The target is a PadR family transcriptional regulator from Clostridia, possibly a single domain of the full protein: MTNKSQMLKGILEGCVLKILNDEPCYSGELVVKLKEKGFDTVSEGTLFPMLLRLENKGLFDVERVSNPLGPSRKYYRLNDTGKAELTKFIKEWEEFRSLIDSVLEGKQ

The starting binder is a nanobody of 121 residues: QVQLVESGGGLVQAGGSLRLSCTASGYSISSYFLAWYRQAPGKERELVAAIYSEDDIDYADSVKGRFTISRDNTKNTVSLQMDSLKPEDTAVYYCNAVYVSDEYGYEYEFWGQGTQVTVSS

Predicted structure:
């Protein structure tokens, strides 16, 4: 695991919440959107544990789309609990980003 | 089709141990996310343990430190070692396997028939 990967691990969850808040989607579409933002190593399989954990925490309304005996897809929508978690993440990120930028840019 | 068969359930005294085993047939489990769920009478089915990779394992808070999930790809099995058992652990335990397609996010999910674990005081 690279230093970049370790630094991004906790942040990726917040990015996922943000993307799903903007537009509910299937995990395949989520992978595409994340790659478009520069998360080049994500895949359906690497996101599955994260999505399952967030679902188990009650952050999503999930609809399964398929027949009962065949493969299914989950359509993910951020529920009110998930939206509150996203709001907290954005606030904490803004504070953290300002702190880090102050040090790295050498300003004031 | 993948078929999952659980074994190792039974009656045990509180404080005792059991080892559940789940053997897959039809396909190799090496590409699957594997889990154990349990369901007590009148309660919803709940996750007990999931193994996503050698380094990525989840446990329910109620079983952390007492239960250990492991997989053996050569025997095509996933196991749940259950130590320090409590009456609250009494439930039907189900083996679960999920394959996630790299295209469109399709999930191929399979369940075993369940094995009863009863912990007496």
């Amino acid at each position: 695991m690279t230093n970049k990967s370790q630094m991004l691990k906790g942040i990726l969850e917040g990015c996922v919440l943000k993307i799903l808040n903007d537009e509910p989607c299937y995990s395949g579409e989520l992978v595409v959107k994340l790659k478009e933002k520069g998360f080049d190593t994500v895949s359906e399989g690497t996101l599955f544990p994260m999505l399952l954990r967030l679902e188990n925490k009650g952050l999503f309304d999930v609809e399964r789309v398929s027949n009962p005996l065949g493969p299914s897809r989950k359509y993910y929508r951020l529920n009110d609990t998930g939206k509150a978690e996203l709001t907290k993440f954005i606030k904490e990120w803004e504070e953290f980003r300002s702190l880090i930028d102050s040090v790295l840019e050498g300003k004031q | 089709q993948v078929q999952l068969v659980e074994s190792g359930g039974g009656l045990v005294q509180a404080g005792g141990s059991l080892r559940l085993s789940c053997t897959a047939s039809g396909y190799s489990i090496s590409s699957y996310f594997l889990a154990w769920y349990r369901q007590a009478p009148g309660k919803e089915r709940e996750l007990v343990a999931a193994i996503y990779s050698e380094d990525d394992i989840d446990y329910a808070d109620s079983v952390k430190g007492r239960f250990t999930i492991s997989r053996d790809n050569t025997k095509n099995t996933v196991s749940l070692q259950m130590d320090s058992l409590k009456p609250e652990d009494t439930a039907v335990y189900y083996c679960n396997a999920v394959y996630v397609s790299d295209e469109y996010g399709y999930e191929y999910e399979f369940w075993g028939q369940g094995t009863q674990v009863t912990v007496s005081s």

Residues are numbered sequentially along each chain, without an antibody numbering scheme. The structures and binding effects described here, however plausible, are computed rather than measured.

The site spans two surfaces of the target. One is a helix bearing Glu44, Gly45, Phe48, Pro49, Leu52, Arg53 and Asn56, approached by all three of the binder's CDR loops. The other is formed by strands bearing Arg64, Pro71, Ser72, Arg73 and Lys74, against which CDR3 lies. Each candidate is made from the current lead, initially the starting binder, and compared with it.

## Candidate 1: position 103

The mutation is asparagine in place of Glu103, a CDR3 residue that only grazes target Glu44. The variant is predicted to perform on par with the current lead and is not retained. Asparagine makes equally little contact, suggesting that the charge here matters little.

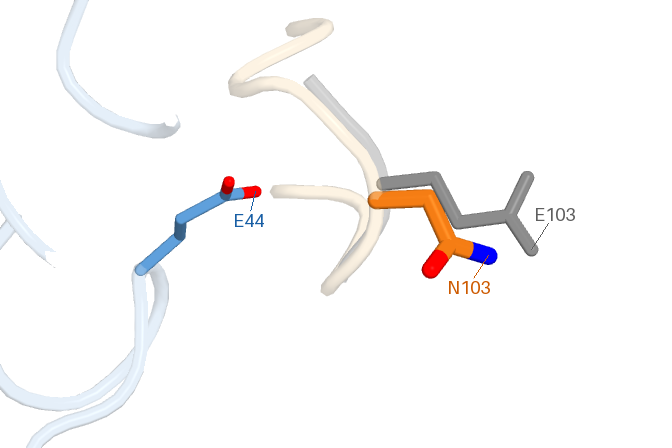
Asparagine in place of Glu103 near target Glu44, with the old side chain gray, the new one orange and target residues blue. These views use one predicted model apiece and draw its polar contacts as dashes; a bond that most other predictions lack is treated as absent in the text.

## Candidate 2: positions 56, 105 and 107

This candidate has glutamine in place of Asp56, lysine in place of Gly105 and leucine in place of Glu107. Asp56, in CDR2, forms a salt bridge with target Arg53, and the Gly105 backbone hydrogen-bonds to target Glu44. Glu107 rests on target Phe48, pairs with Arg64 and Lys74, and bonds backbone to backbone with Ser72.

The binder is expected to hold on more loosely than the current lead. No reliable pose emerges. Losing two acids that face basic residues is a plausible cause, though the glycine replacement could also contribute.

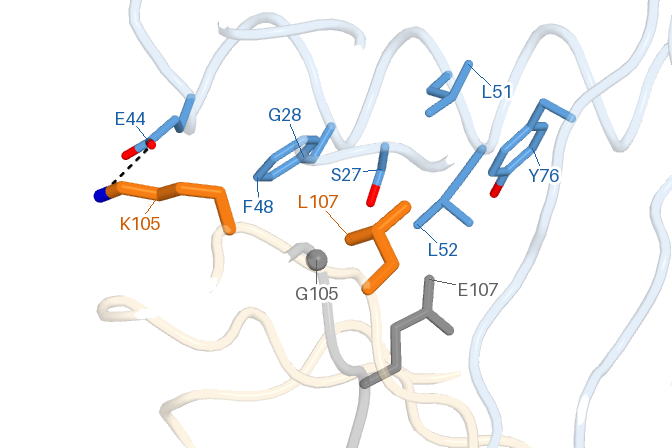
Leucine in place of Glu107 and lysine in place of Gly105, with target residues including Glu44 and Phe48.

## Candidate 3: positions 33, 105 and 106

The mutations are tyrosine in place of Phe33, leucine in place of Gly105 and serine in place of Tyr106. Phe33, in CDR1, lies against target Gly45, Phe48 and Pro49; Gly105 bonds to target Glu44; and Tyr106 covers target Pro71, Ser72 and Arg73.

The modelled interface is likely worse than the current lead's, and the binder cannot be placed with confidence. An added hydroxyl in a nonpolar contact, added bulk in the loop or the lost ring could each be responsible.

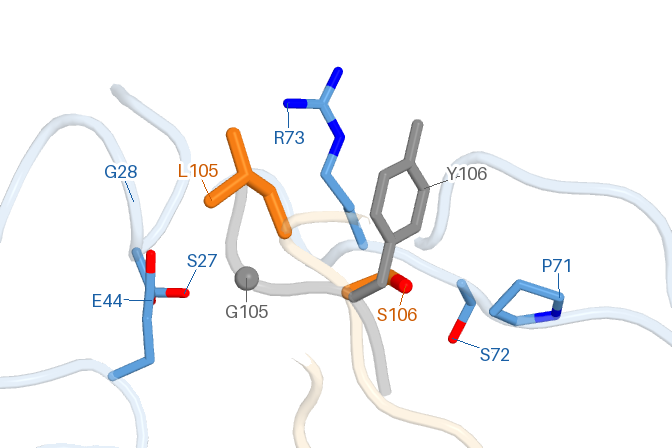
Leucine in place of Gly105 and serine in place of Tyr106, laid onto the current lead's pose near target Glu44, Pro71, Ser72 and Arg73.

## Candidate 4: position 98

Here the binder has tyrosine in place of Val98, a CDR3 residue resting on target Phe48. The prediction is a probable loss in affinity.

The pose shifts, and tyrosine meets target Leu52 and Lys74 instead. Binder Leu47 reaches target Asn56, but binder Val100 leaves target Glu44, binder Glu107 leaves target Phe48, and binder Asp102 approaches the like charge of Glu44. The ring seems too large for the space that valine fills.

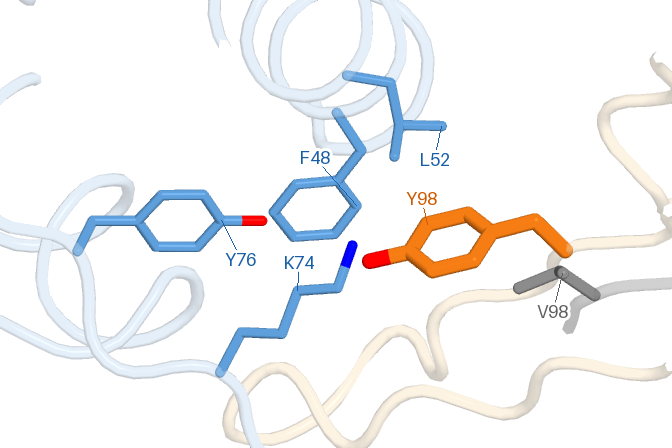
Tyrosine in place of Val98, with target Phe48, Leu52, Lys74 and Tyr76.

## Candidate 5: position 52

The mutation is arginine in place of Tyr52, whose CDR2 ring lies on target Pro49, Leu52 and Arg53. This binder is predicted to stick far worse than the current lead, and has no dependable pose. Arginine probably suits the site poorly because it brings a positive charge to a largely nonpolar patch beside target Arg53.

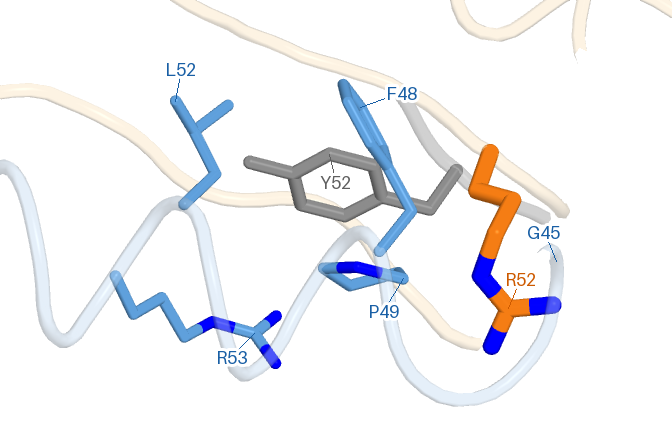
Arginine in place of Tyr52, laid onto the current lead's pose near target Pro49, Leu52 and Arg53.

## Candidate 6: positions 56, 103 and 105

This candidate carries glutamate in place of Asp56, tyrosine in place of Glu103 and tyrosine in place of Gly105. Asp56 pairs with target Arg53, Glu103 brushes target Glu44, and Gly105 bonds to that same glutamate.

The variant is computed to perform far worse than the current lead, with its placement uncertain. The charge at 56 is preserved, so suspicion falls on the longer acid or the two bulky rings in CDR3.

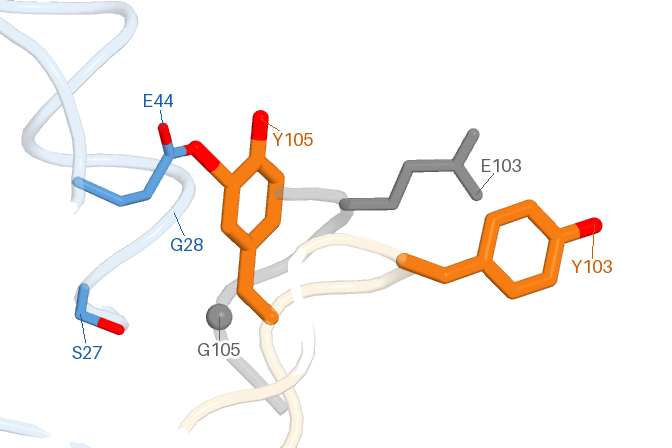
Tyrosines in place of Gly105 and Glu103, with target Ser27, Gly28 and Glu44.

## Candidate 7: position 106

The binder now has glutamate in place of Tyr106, which covers target Pro71, Ser72 and Arg73. It is expected to hold on about as tightly as the current lead, which stays unchanged. Glutamate still lies against Pro71 and Arg73 but loses Ser72. An acid near the arginine may offset the smaller surface, although no salt bridge is seen.

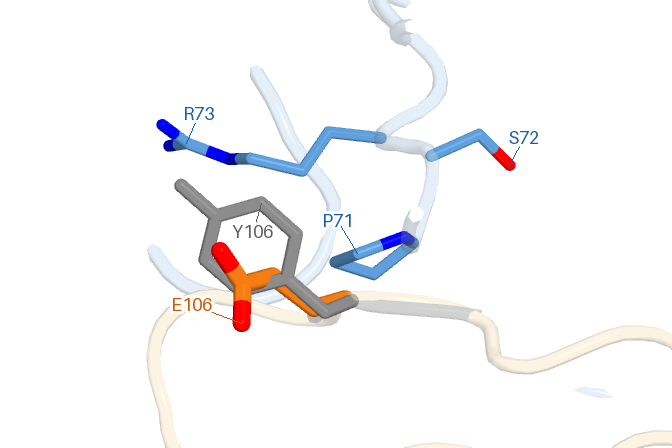
Glutamate in place of Tyr106, with target Pro71, Ser72 and Arg73.

## Candidate 8: positions 105, 106 and 108

The mutations are aspartate in place of Gly105, leucine in place of Tyr106 and phenylalanine in place of Tyr108. The glycine bonds to target Glu44, both tyrosines touch target Pro71, and Tyr106 also meets target Ser72 and Arg73.

The predicted interface is far worse than the current lead's, without a trustworthy pose. Aspartate could repel Glu44, but every replacement of Gly105 so far accompanies an uncertain pose, whatever its charge. The loop may need glycine's small size or backbone freedom, though no candidate isolates this.

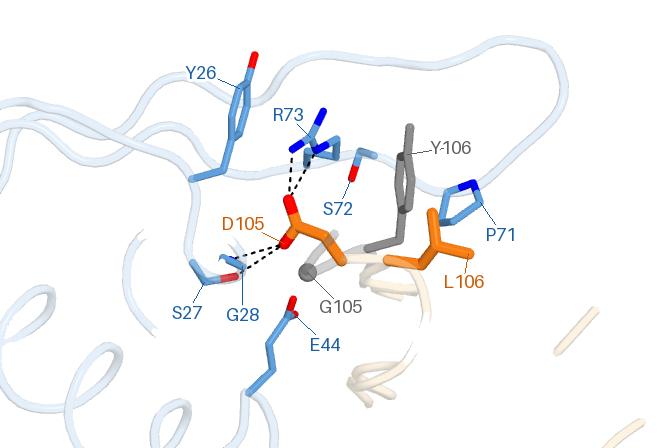
Aspartate in place of Gly105 and leucine in place of Tyr106, with target residues including Glu44, Pro71 and Arg73.

## Candidate 9: position 33

This candidate has methionine in place of Phe33, the ring against target Gly45, Phe48 and Pro49. The computed result is a probable loss in affinity.

Methionine touches target Pro49 and Leu52, leaving Gly45 and Phe48. Binder Leu47 and Tyr52 gain contact with target Asn56, but Tyr52 loses target Pro49 and binder Asp58 loses its salt bridge to target Arg53. A flexible chain apparently cannot reproduce the ring's flat fit.

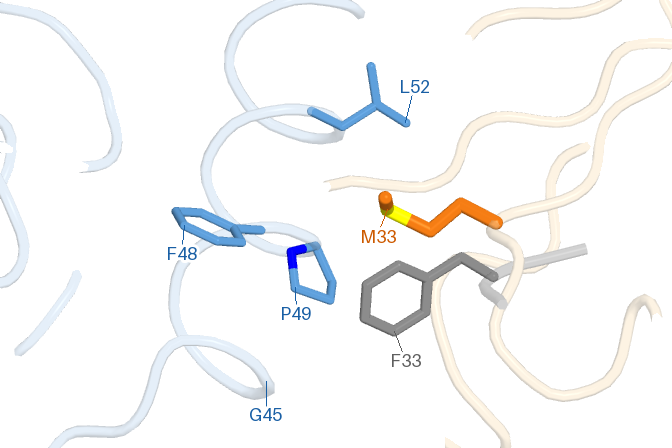
Methionine in place of Phe33, with target Gly45, Phe48, Pro49 and Leu52.

## Candidate 10: positions 52, 102 and 104

The mutations are phenylalanine in place of Tyr52, glutamate in place of Asp102 and arginine in place of Tyr104. Tyr52 lies on target Pro49, Leu52 and Arg53. Both CDR3 residues skim target Glu44, and Tyr104 also skims target Gly28 and Arg73.

This binder is predicted to stick better and becomes the current lead. Phe52 keeps the old contacts and adds target Phe48. Glu102 lies against target Glu44 and hydrogen-bonds to the backbone of Glu44 and Gly45, while Arg104 remains peripheral. A less polar ring and a longer-reaching acid may both help, but their shares cannot be separated.

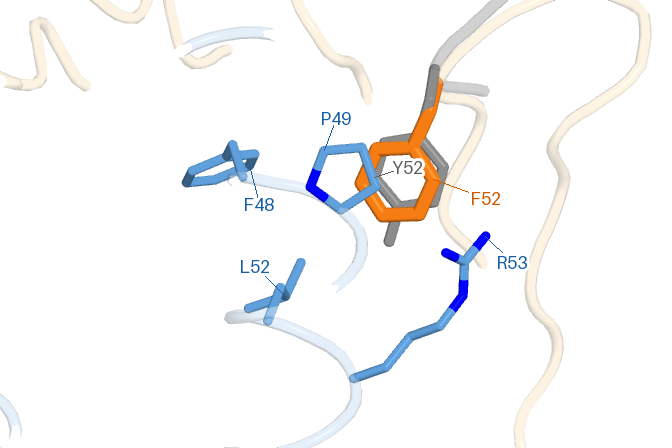
Phenylalanine in place of Tyr52, with target Phe48, Pro49, Leu52 and Arg53.

## Candidate 11: position 58

The mutation is tyrosine in place of Asp58, a CDR2 residue that lies against target Arg53 and forms a salt bridge with it. The variant is predicted to outperform the current lead and replaces it.

Tyr58 hydrogen-bonds to target Asn56, and the binder's framework residue Leu47 settles against target Leu52 and Asn56. The lost salt bridge may be expendable because binder Asp56 already pairs with Arg53.

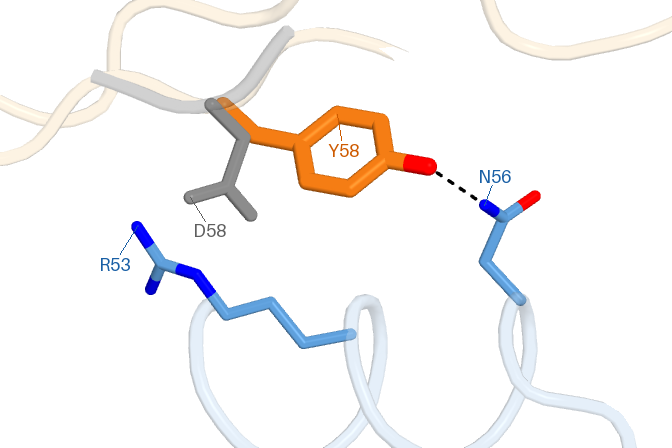
Tyrosine in place of Asp58, with target Arg53 and Asn56.

## Candidate 12: position 33

Here the binder has leucine in place of Phe33, which still contacts target Gly45, Phe48 and Pro49. It is expected to hold on far more loosely than the current lead, and no convincing pose is found. Together with the methionine result, this suggests that hydrophobicity cannot substitute for the ring's shape.

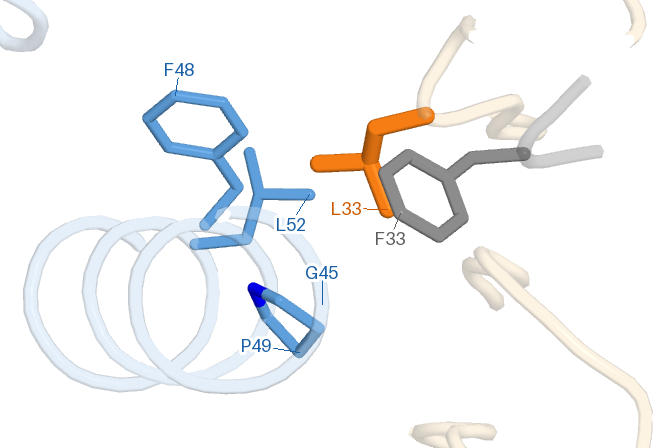
Leucine in place of Phe33, with target Gly45, Phe48, Pro49 and Leu52.

## Candidate 13: positions 101, 103 and 106

This candidate has proline in place of Ser101, serine in place of Glu103 and tryptophan in place of Tyr106. In the current lead, Ser101 grazes target Glu44, Glu103 makes no consistent contact, and Tyr106 rests on target Pro71 and Arg73.

The modelled interface is likely better, and all three mutations are carried forward. Trp106 covers target Pro71, Ser72 and Arg73. The backbones of binder Ser103 and Arg104 bond to target Glu44, and that of Arg104 also to target Arg73. Pro101 makes no lasting contact but may stiffen the loop. Together, these changes appear to outweigh binder Glu107 losing its salt bridge to target Arg64 and binder Glu102 nearing the charge of Glu44.

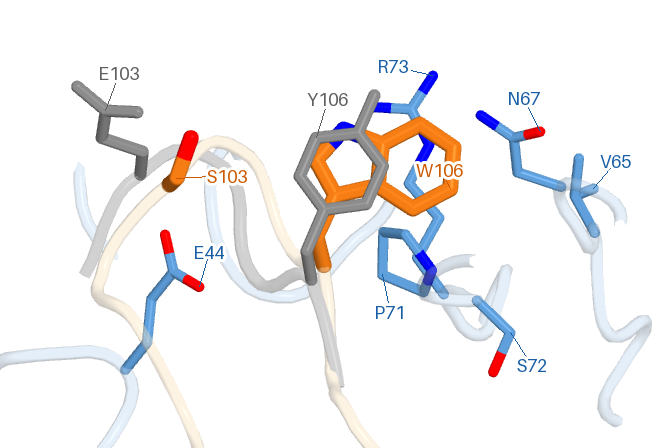
Tryptophan in place of Tyr106 and serine in place of Glu103, with target residues including Glu44, Pro71, Ser72 and Arg73.

## Candidate 14: positions 58, 98 and 107

The mutations are tryptophan in place of Tyr58, phenylalanine in place of Val98 and leucine in place of Glu107. Tyr58 bonds to target Asn56, Val98 and Glu107 touch target Phe48, and Glu107 pairs its backbone with target Ser72.

The prediction is a large loss in affinity. Trp58 lies on target Arg53 and Asn56 without the hydrogen bond, Phe98 still touches Phe48, and Leu107 keeps only the backbone bond. Lost polar complementarity and crowding at 98 are both possible causes.

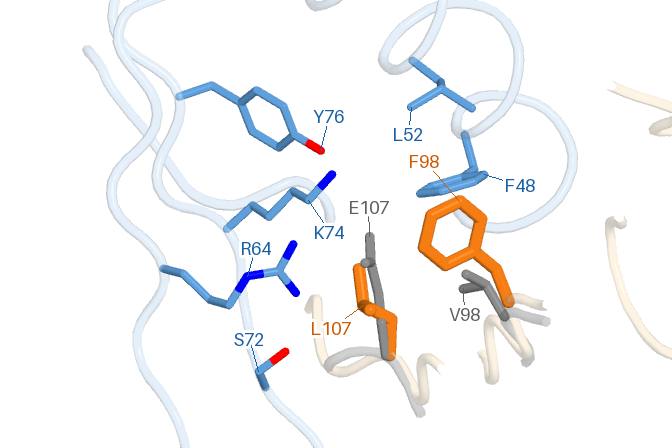
Leucine in place of Glu107 and phenylalanine in place of Val98, with target residues including Phe48, Arg64, Ser72 and Lys74.

## Candidate 15: position 33

Leucine in place of Phe33 is now tested with the remodelled CDR3, the ring still lying on target Gly45, Phe48 and Pro49. This binder is predicted to stick worse than the current lead, though by a smaller margin than in candidate 12. Leucine reaches only Phe48. The new loop may help preserve the pose without making up for the missing contacts.

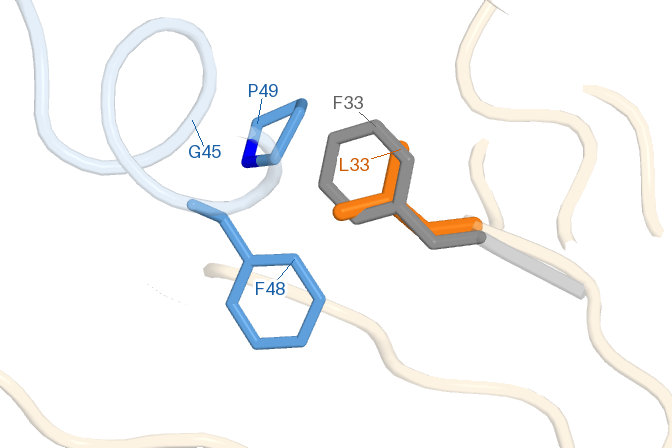
Leucine in place of Phe33, with target Gly45, Phe48 and Pro49.

## Candidate 16: positions 58, 98 and 107

This candidate carries tryptophan in place of Tyr58, methionine in place of Val98 and histidine in place of Glu107. The original residues bond to target Asn56 (Tyr58), touch target Phe48 (Val98 and Glu107) and pair with target Ser72 (Glu107).

The variant is computed to perform worse than the current lead. Trp58 again lacks the hydrogen bond, while Met98 keeps Phe48 and His107 contacts target Phe48, Ser72 and Lys74. Elsewhere, binder Leu47 loses target Asn56, binder Phe52 loses Phe48, and binder Glu102 loses its bond to target Ser43. The larger side chains may unsettle their neighbours' fit.

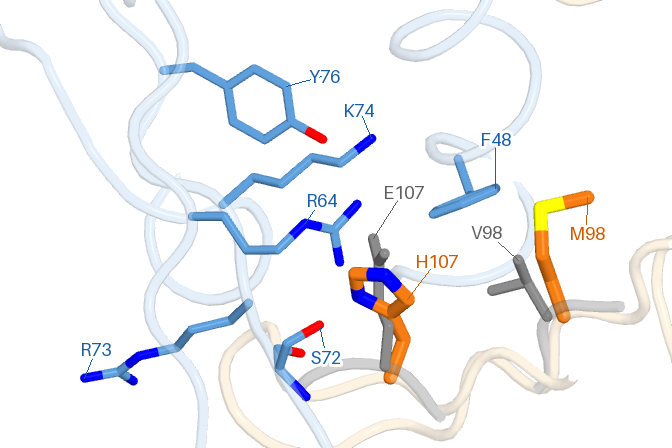
Histidine in place of Glu107 and methionine in place of Val98, with target residues including Phe48, Ser72 and Lys74.

## Candidate 17: positions 52, 102 and 104

Tyrosine in place of Phe52, aspartate in place of Glu102 and tyrosine in place of Arg104 restore three starting residues. Phe52 spans target Phe48, Pro49, Leu52 and Arg53; Glu102 bonds to target Ser43 and the backbone of Glu44 and Gly45; and the Arg104 backbone bonds to target Glu44 and Arg73.

The binder is expected to hold on far more loosely than the current lead. Tyr52 keeps only Pro49, Asp102 loses Ser43 and Gly45, and binder Tyr58 loses its bond to target Asn56. Tyr104 preserves both backbone bonds, which points toward positions 52 and 102 without isolating either.

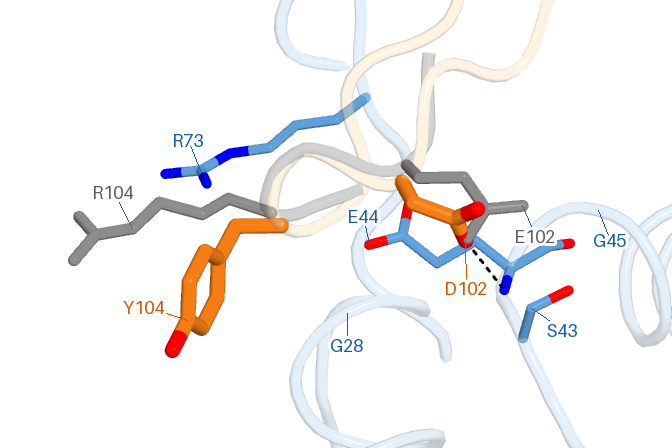
Aspartate in place of Glu102 and tyrosine in place of Arg104, with target Gly28, Ser43, Glu44, Gly45 and Arg73.

## What the target asks of a binder

The best design is candidate 13, which includes the mutations of candidates 10 and 11. Its interface is confidently modelled, and it is predicted to bind far better than the starting binder.

Its sequence is: QVQLVESGGGLVQAGGSLRLSCTASGYSISSYFLAWYRQAPGKERELVAAIFSEDDIYYADSVKGRFTISRDNTKNTVSLQMDSLKPEDTAVYYCNAVYVPESRGWEYEFWGQGTQVTVSS

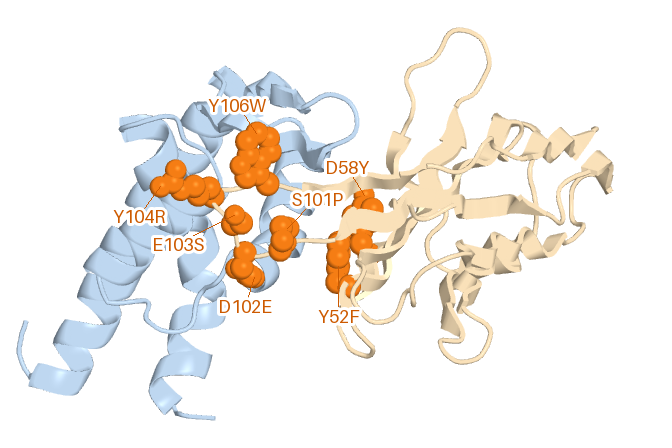
The final complex, with the target pale blue, the binder pale orange and the side chains that differ from the start as orange spheres.

Against the target's nonpolar patch of Phe48, Pro49 and Leu52, the predictions favor phenylalanine at binder positions 33 and 52, a compact valine at 98, and support from Leu47 and Val100. At the patch's edge, they favor binder Tyr58 bonding to target Asn56, with binder Asp56 retained opposite target Arg53.

In CDR3, the favored arrangement has Glu102 reaching target Ser43 and the adjoining backbone, while the backbone of binder residues 103 to 105 bonds to target Glu44. Binder Trp106 and Tyr108 cover target Pro71, binder Glu107 pairs its backbone with target Ser72, and binder Glu109 meets target Arg64. Positions 103 and 106 tolerate some variation.

The predictions disfavor leucine or methionine at 33, arginine at 52 and tyrosine at 98. Replacing Gly105 or Glu107, or placing tryptophan at 58, also appears unfavorable, although that evidence comes only from combined mutations.